Reading a minibinder interface through its side chains

The binder covers a surface of beta strands and connecting loops on a Hyphomicrobiales protein annotated as gluconolaconase, shown here as what may be a single domain. The binder is an 89-residue miniprotein that lays a strand and two helices against this surface. Nothing here was tested at the bench; all structures and binding effects are computed.

Target sequence: MTIVRDDGRRIETGEALRTPGPGIAQTASGRVFVVDYGGTGIHEVFDDGRTSLFVDGLSSPVGLTVSPSGDLFSADWGNGAVYRIRLA

Starting binder: SPNYELIAKFPFGATPEEWEELREALIENGDIEKVLDIIIERLKKNGISFNEFISDEDEVDAFRAILANIGISEEEFEEALEYIRRKLN

The two are predicted to dock like this:
Amino acid sequence: MTIVRDDGRRIETGEALRTPGPGIAQTASGRVFVVDYGGTGIHEVFDDGRTSLFVDGLSSPVGLTVSPSGDLFSADWGNGAVYRIRLA
Amino acid sequence: SPNYELIAKFPFGATPEEWEELREALIENGDIEKVLDIIIERLKKNGISFNEFISDEDEVDAFRAILANIGISEEEFEEALEYIRRKLN
Repeated sequence: MTIVRDDGRRIETGEALRTPGPGIAQTASGRVFVVDYGGTGIHEVFDDGRTSLFVDGLSSPVGLTVSPSGDLFSADWGNGAVYRIRLA
Repeated sequence: SPNYELIAKFPFGATPEEWEELREALIENGDIEKVLDIIIERLKKNGISFNEFISDEDEVDAFRAILANIGISEEEFEEALEYIRRKLN
């Protein structure tokens, strides 16, 4: 799969994502995060295409966004919850 | 060890049924106006003014996270806030 960064650079990853649209966020520092397809987690994606599980234990996260404060936010529809995910 | 924290559970005082209605409107139908109207009705029912809403950082962050599910721009987010402001006043 190909993820296109905000600066136009491309990341080639083997990670299979079922809902890649709003489930991707890039921070101001250039870090990239994706929601896991049909799963319970959020993964960080590195420029070389590697992924690393960053958050687990969610129950149907779909969207992922970065706030002005630099933290990630996700609506976890399965739990009726919104989480702040700290990056620092 | 978890690097995340709960900021809202059923935000805006939504019932589980209203939460499902929000999910369906946003995720299944992409109906942003209906999502905003559901949220506005809850704010009105709970007597929350726009100024109180915008001052509650957790509620605003929950609102932002919900709209992120359809990938809206920052400009669209500001327009959504303006829509809520008009309807609550």

Replacements are always in the binder, and residues belong to the binder unless marked as the target's. Each variant is built on and compared with the reference, the best design so far.

Does Asp61 to Tyr strengthen binding to the target? Yes, in the prediction it does. The helix residue Asp61 lay against target Phe73 and formed a salt bridge with target Arg84. Tyrosine keeps Phe73 and spreads onto the target's Val66, Ser67 and Pro68, while the binder's Glu57 picks up a bridge to Arg84. The broad ring probably suits this patch better than a small charged group. This variant becomes the reference.

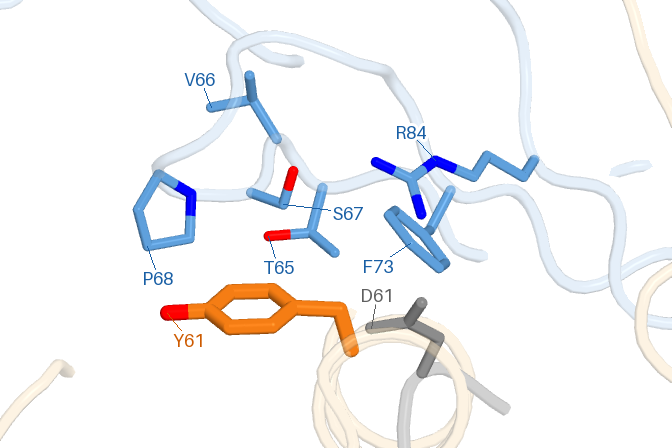
Asp61 to Tyr, with the old side chain gray, the new one orange, and target residues including Val66, Pro68, Phe73 and Arg84 blue. Dashes in these pictures mark polar contacts in a single prediction; the description keeps to bonds found in a majority of the models.

Would I regret ordering Trp19 to Lys with Tyr61 to Met? Probably; predicted binding gets worse. Trp19, in the first helix, rested on the target's Trp77 and Gly80, which lysine only grazes. Methionine keeps target Ser67 and Phe73 but loses Val66 and Pro68. Either lost ring could explain the drop.

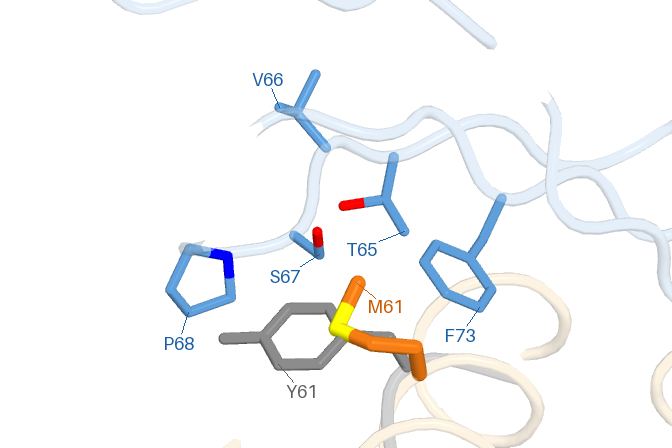
Tyr61 to Met beside target Val66, Ser67, Pro68 and Phe73.

Good or bad for binding: Leu6 to Lys with Ala62 to Glu? Very bad, by the prediction, and the binder has no reliable placement. The strand's Leu6 lay on target Tyr83 and the helix's Ala62 on target Val82. Putting charges against these largely nonpolar side chains is a plausible cost, though the two effects cannot be separated.

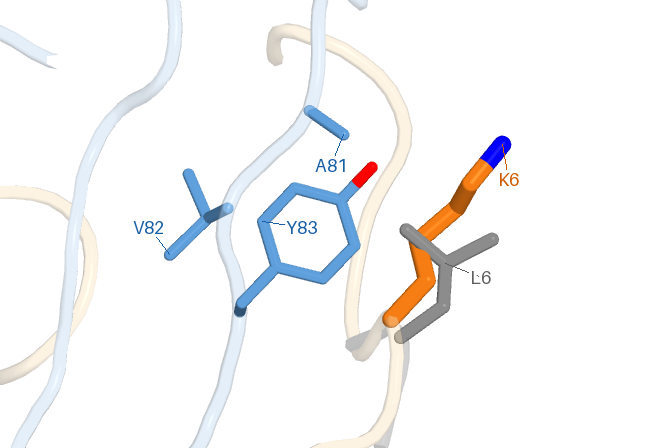
Leu6 to Lys near target Ala81, Val82 and Tyr83.

Can you say whether Tyr4 to Trp with Asp58 to Phe raises binding? It doesn't; predicted binding falls sharply. On the strand, tryptophan touches target Val55 and Ile85 just as tyrosine did. In the helix, phenylalanine trades a salt bridge with target Arg84 for packing against that arginine and target Phe73. Losing a polar partner for Arg84 may matter, as may either ring's bulk.

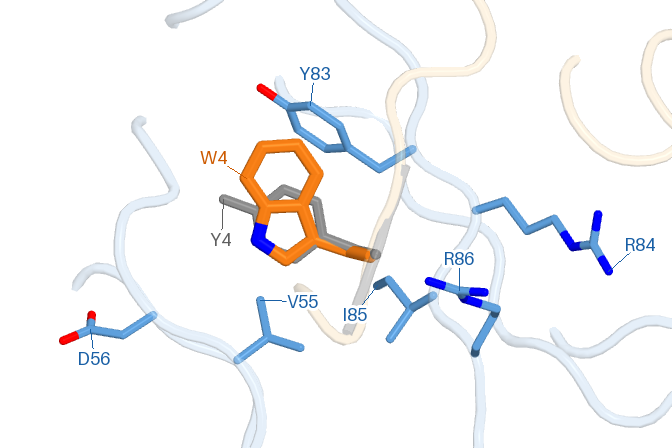
Tyr4 to Trp among target Val55, Tyr83 and Ile85.

A quick question: does Pro11 to Leu make the binder bind better? No, it is predicted to bind worse. Pro11, in the loop after the strand, sat against target Val82, whereas leucine finds no lasting contact. Proline's rigid ring may hold this loop in a useful shape.

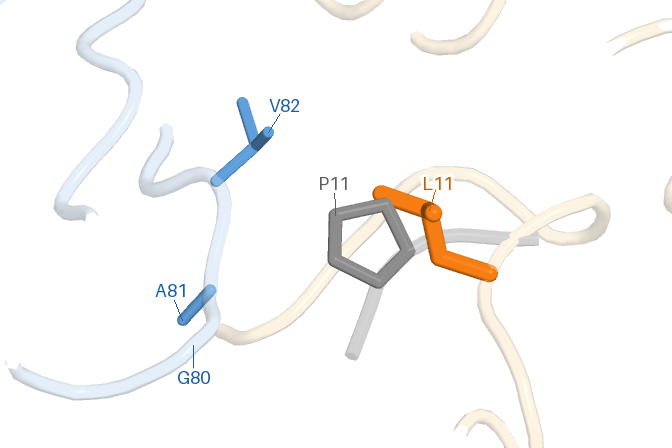
Pro11 to Leu near target Gly80, Ala81 and Val82.

Does Pro2 to Leu with Ala8 to Ser strengthen binding? Yes, modelled binding improves. Near the chain's start, Pro2 had no stable contact, and leucine only brushes target Phe54, Val55 and Asp56. Ser8 makes a backbone hydrogen bond to target Val82, which Ala8 scarcely touched in the reference. Alanine made that same bond in the starting design, however, so the contacts offer little explanation. Both replacements enter the reference.

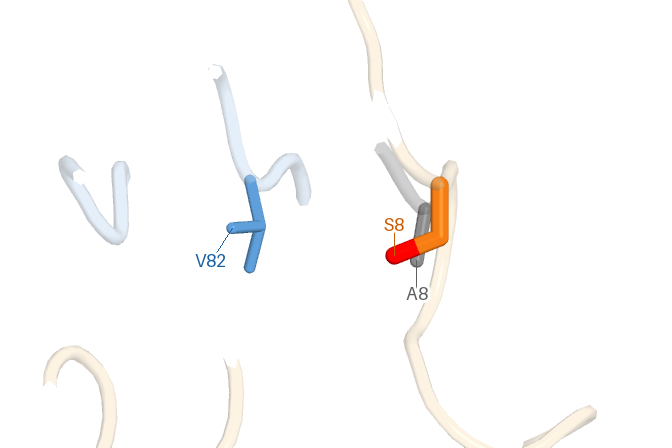
Ala8 to Ser beside target Val82.

Is Pro11 to Arg with Ile66 to Met an order I'd regret? Very likely; predicted binding is much worse, with no dependable bound arrangement. Pro11 touched target Val82, and the helix's Ile66 nestled against target Trp77 and Val82. Both give way to longer, more flexible side chains, which may unsettle that packing.

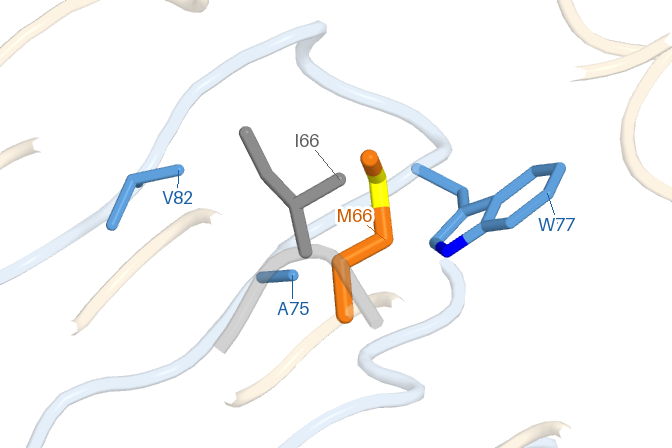
Ile66 to Met near target Ala75, Trp77 and Val82.

Is Leu22 to Ile good or bad for binding? Bad, the model says. Both side chains reach target Trp77 from the first helix, so the contact alone does not explain it. Isoleucine branches closer to the backbone and may fit the helix or the ring less comfortably.

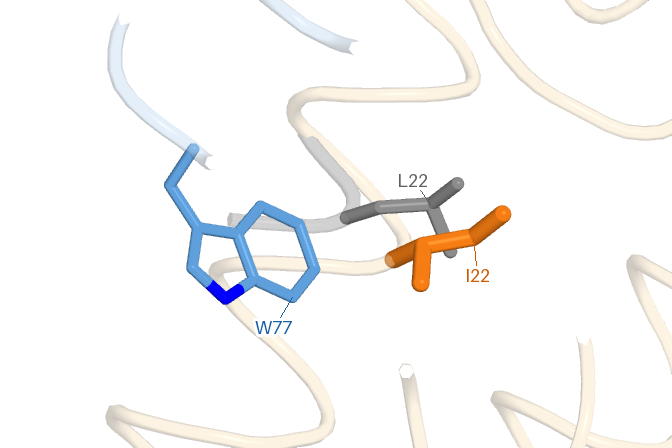
Leu22 to Ile against target Trp77.

Would you say Glu5 to Lys with Arg64 to Gln raises binding? It doesn't; it lowers predicted binding. Lysine keeps the strand's backbone bond to target Arg84 but gives up glutamate's salt bridge to target Arg86. In the helix, glutamine touches target Thr65 as arginine did. This pair alone cannot show which replacement costs more.

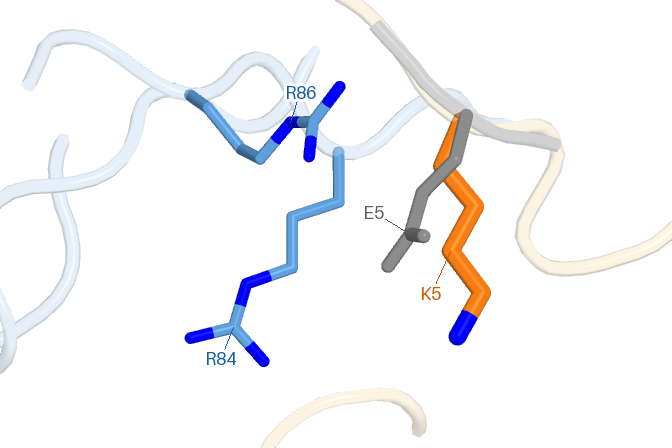
Glu5 to Lys beside target Arg84 and Arg86.

Does Ala62 to Thr make the binder hold on better? No, computed binding weakens. Both residues touch target Val82, and no other contact changes. The likely reading is that this spot suits a small nonpolar group, which would also fit the earlier variant carrying glutamate here.

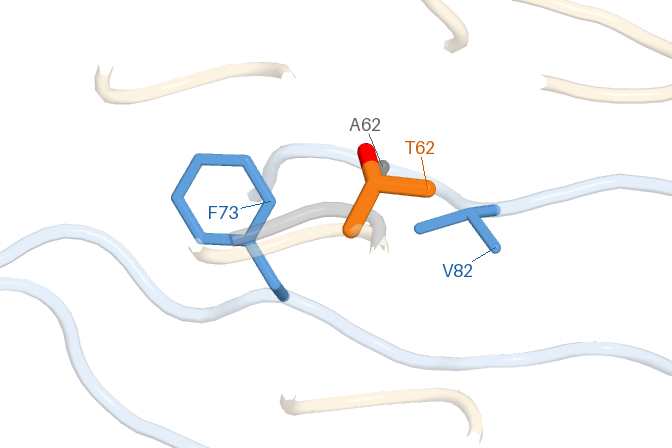
Ala62 to Thr near target Phe73 and Val82.

Does Trp19 to Met strengthen binding? No, predicted binding gets far weaker, and the model cannot place the binder with confidence. Trp19 covered target Trp77 and Gly80 and hydrogen-bonded to the backbone of Trp77. Since this replacement comes alone, it suggests that a flexible hydrophobic chain cannot stand in for the large, flat ring.

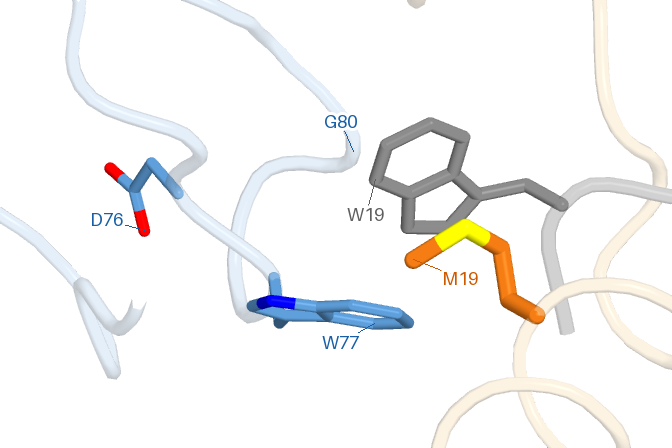
Trp19 to Met near target Asp76, Trp77 and Gly80.

Would I regret ordering Leu22 to Arg with Tyr61 to Thr? Almost certainly, as predicted binding drops steeply. Arginine hardly reaches target Trp77, where leucine sat snugly. Threonine, like methionine before it, keeps target Ser67 and Phe73 but misses Val66 and Pro68. Two patches lose coverage at once, and either may be responsible.

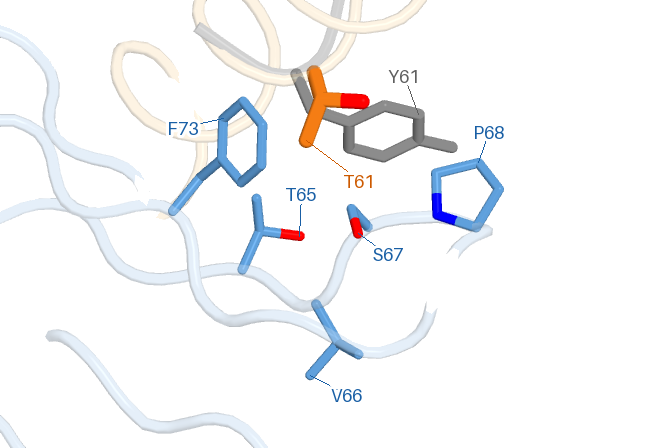
Tyr61 to Thr beside target Val66, Ser67, Pro68 and Phe73.

Good or bad for binding: Lys9 to Glu with Ala65 to Val? Very bad in the model, which finds no convincing complex. The strand's Lys9 hydrogen-bonded to the backbone of target Asn79, and the helix's Ala65 sat against target Phe73, Ser74 and Ala75. Valine may crowd that close fit, although the charge reversal could also contribute.

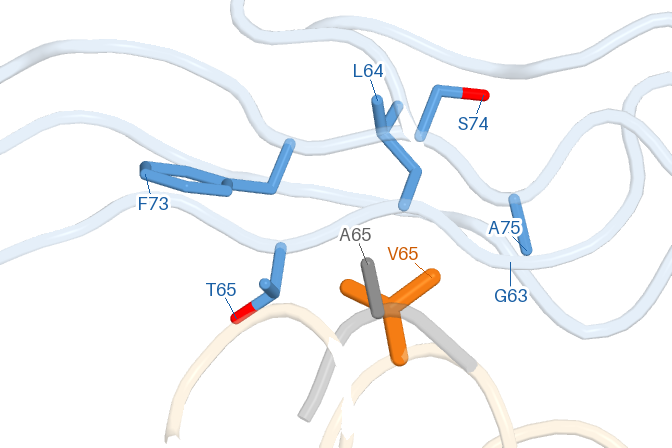
Ala65 to Val near target Phe73, Ser74 and Ala75.

Can you say whether Pro11 to Ser with Ala65 to Asn raises binding? It doesn't; predicted binding is much lower, and the binder's position is uncertain. Proline on target Val82 and alanine on target Phe73 both give way to polar residues. Loop flexibility and crowding under the helix are both plausible causes.

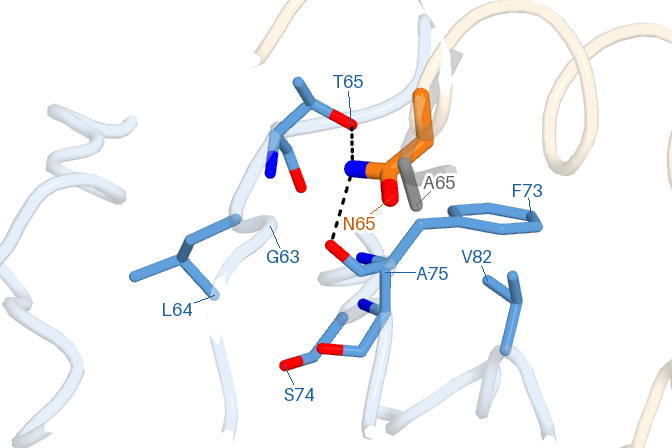
Ala65 to Asn among target Thr65, Phe73, Ser74 and Ala75.

Briefly, does Ile27 to Phe make the binder bind better? No, it is expected to bind worse. Ile27, in the first helix, touched target Pro61, while phenylalanine lies on target Val62 and Trp77. The new contacts bring no benefit, perhaps because the larger ring disturbs the side chains already gathered around Trp77.

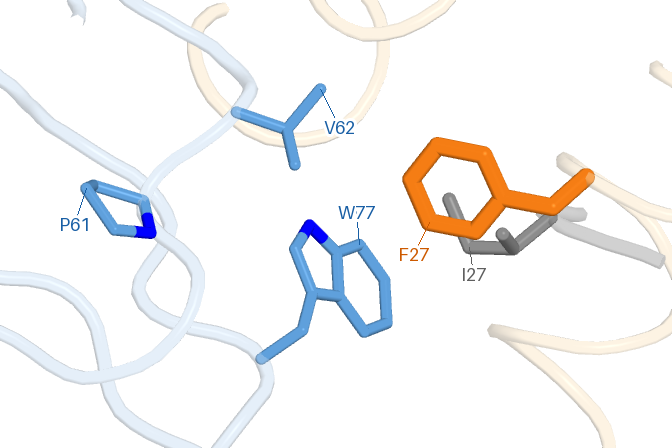
Ile27 to Phe near target Pro61, Val62 and Trp77.

Does Glu5 to Lys with Lys9 to Glu strengthen binding? No, predicted binding stays about the same, and the reference stands. Lys5 keeps its backbone bond but loses the bridge to target Arg86, placing like charges close together. Glu9 loses the bond to target Asn79 and only skims target Gly80 and Ala81. Unless the swaps offset each other, these polar contacts matter little, which shifts suspicion to their earlier companions, Arg64 to Gln and Ala65 to Val.

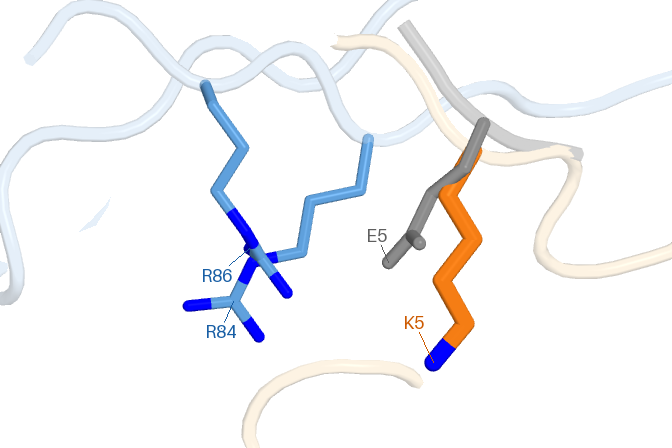
Glu5 to Lys next to target Arg84 and Arg86.

Is Ser8 to Ile with Ala65 to Ser something I'd regret ordering? Probably; modelled binding declines. Isoleucine preserves the backbone bond to target Val82. Serine at 65 keeps target Phe73 and Ser74 but loses Ala75. Even a small polar group may suit this spot poorly, though isoleucine could share the blame.

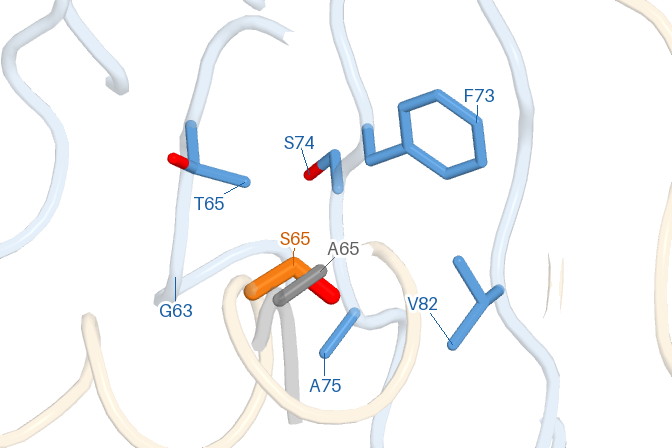
Ala65 to Ser near target Phe73, Ser74 and Ala75.

Good or bad for binding: Asp58 to Asn with Asn69 to Ser? Good, according to the prediction. Asn58 replaces the salt bridge to target Arg84 with a hydrogen bond, while the binder's Glu57 still supplies a negative charge. Further along the helix, serine gives up asparagine's bonds to target Tyr37 and the Val62 backbone, keeps those to target Trp77 and the Gly63 backbone, and packs against Val62 and Trp77. The shorter side chain may sit more easily here, but neither replacement can claim the gain alone. Both enter the reference.

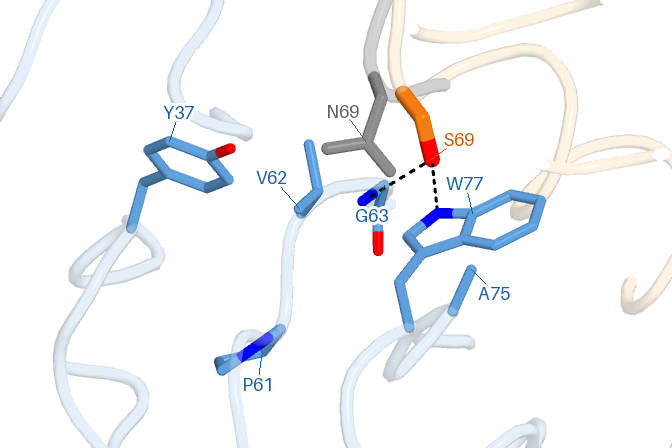
Asn69 to Ser among target Tyr37, Val62, Gly63 and Trp77.

Would you say Glu57 to Gly with Ile66 to Thr raises binding? It doesn't; predicted binding falls a long way. Glu57 hydrogen-bonded to target Ser67 and Ser69 and bridged to target Arg84; glycine keeps none of this and may loosen the helix. Threonine only grazes target Ala75 and Val82, where isoleucine packed on Trp77 and Val82. Both losses plausibly contribute.

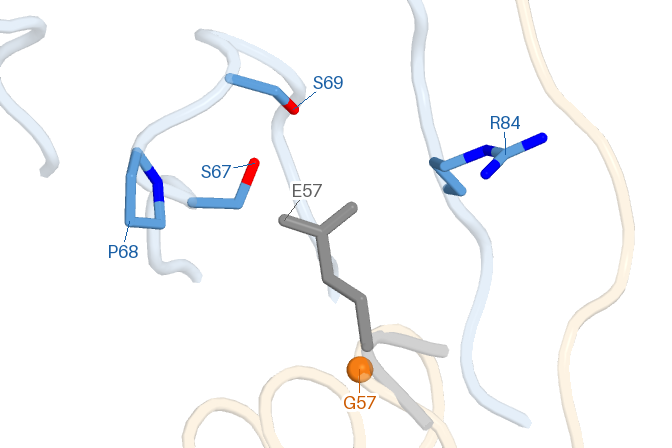
Glu57 to Gly near target Ser67, Pro68, Ser69 and Arg84.

The best design overall carries Pro2 to Leu, Ala8 to Ser, Asp58 to Asn, Asp61 to Tyr and Asn69 to Ser. It is predicted to bind far better than the start, with a confidently modelled interface.

Final binder: SLNYELISKFPFGATPEEWEELREALIENGDIEKVLDIIIERLKKNGISFNEFISDENEVYAFRAILASIGISEEEFEEALEYIRRKLN

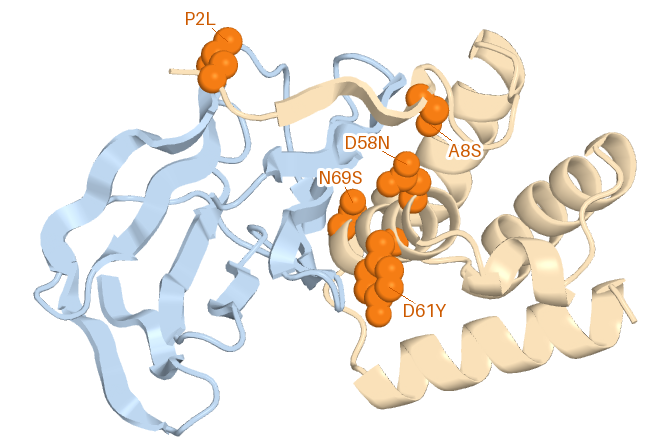
The final complex, with the target pale blue, the binder pale orange and side chains that differ from the start as orange spheres.

For this target, the predictions favor a binder strand that pairs through its backbone with the target stretch from Gly80 to Arg86, with Tyr4, Leu6 and Ile7 supplying hydrophobic cover and Pro11 following in the loop. Around target Trp77 they favor a nonpolar cluster of Trp19, Leu22, Ile27 and Ile66, with a small hydrogen-bonding residue at 69. The helix crossing target Phe73 and Val82 does best with alanines at 62 and 65 and a broad tyrosine at 61 that reaches target Val66 and Pro68. Target Arg84 appears well served by the polar pair Glu57 and Asn58, while the charges at binder positions 5 and 9 can be swapped together.

The predictions argue most directly against replacing Trp19 or Pro11, reshaping Leu22, and enlarging Ile27 or Ala62. On the weaker evidence of paired replacements, they also argue against shrinking Tyr61, adding bulk or polarity at 65, stripping the polar groups from 57 and 58, and putting charges on the hydrophobic contacts.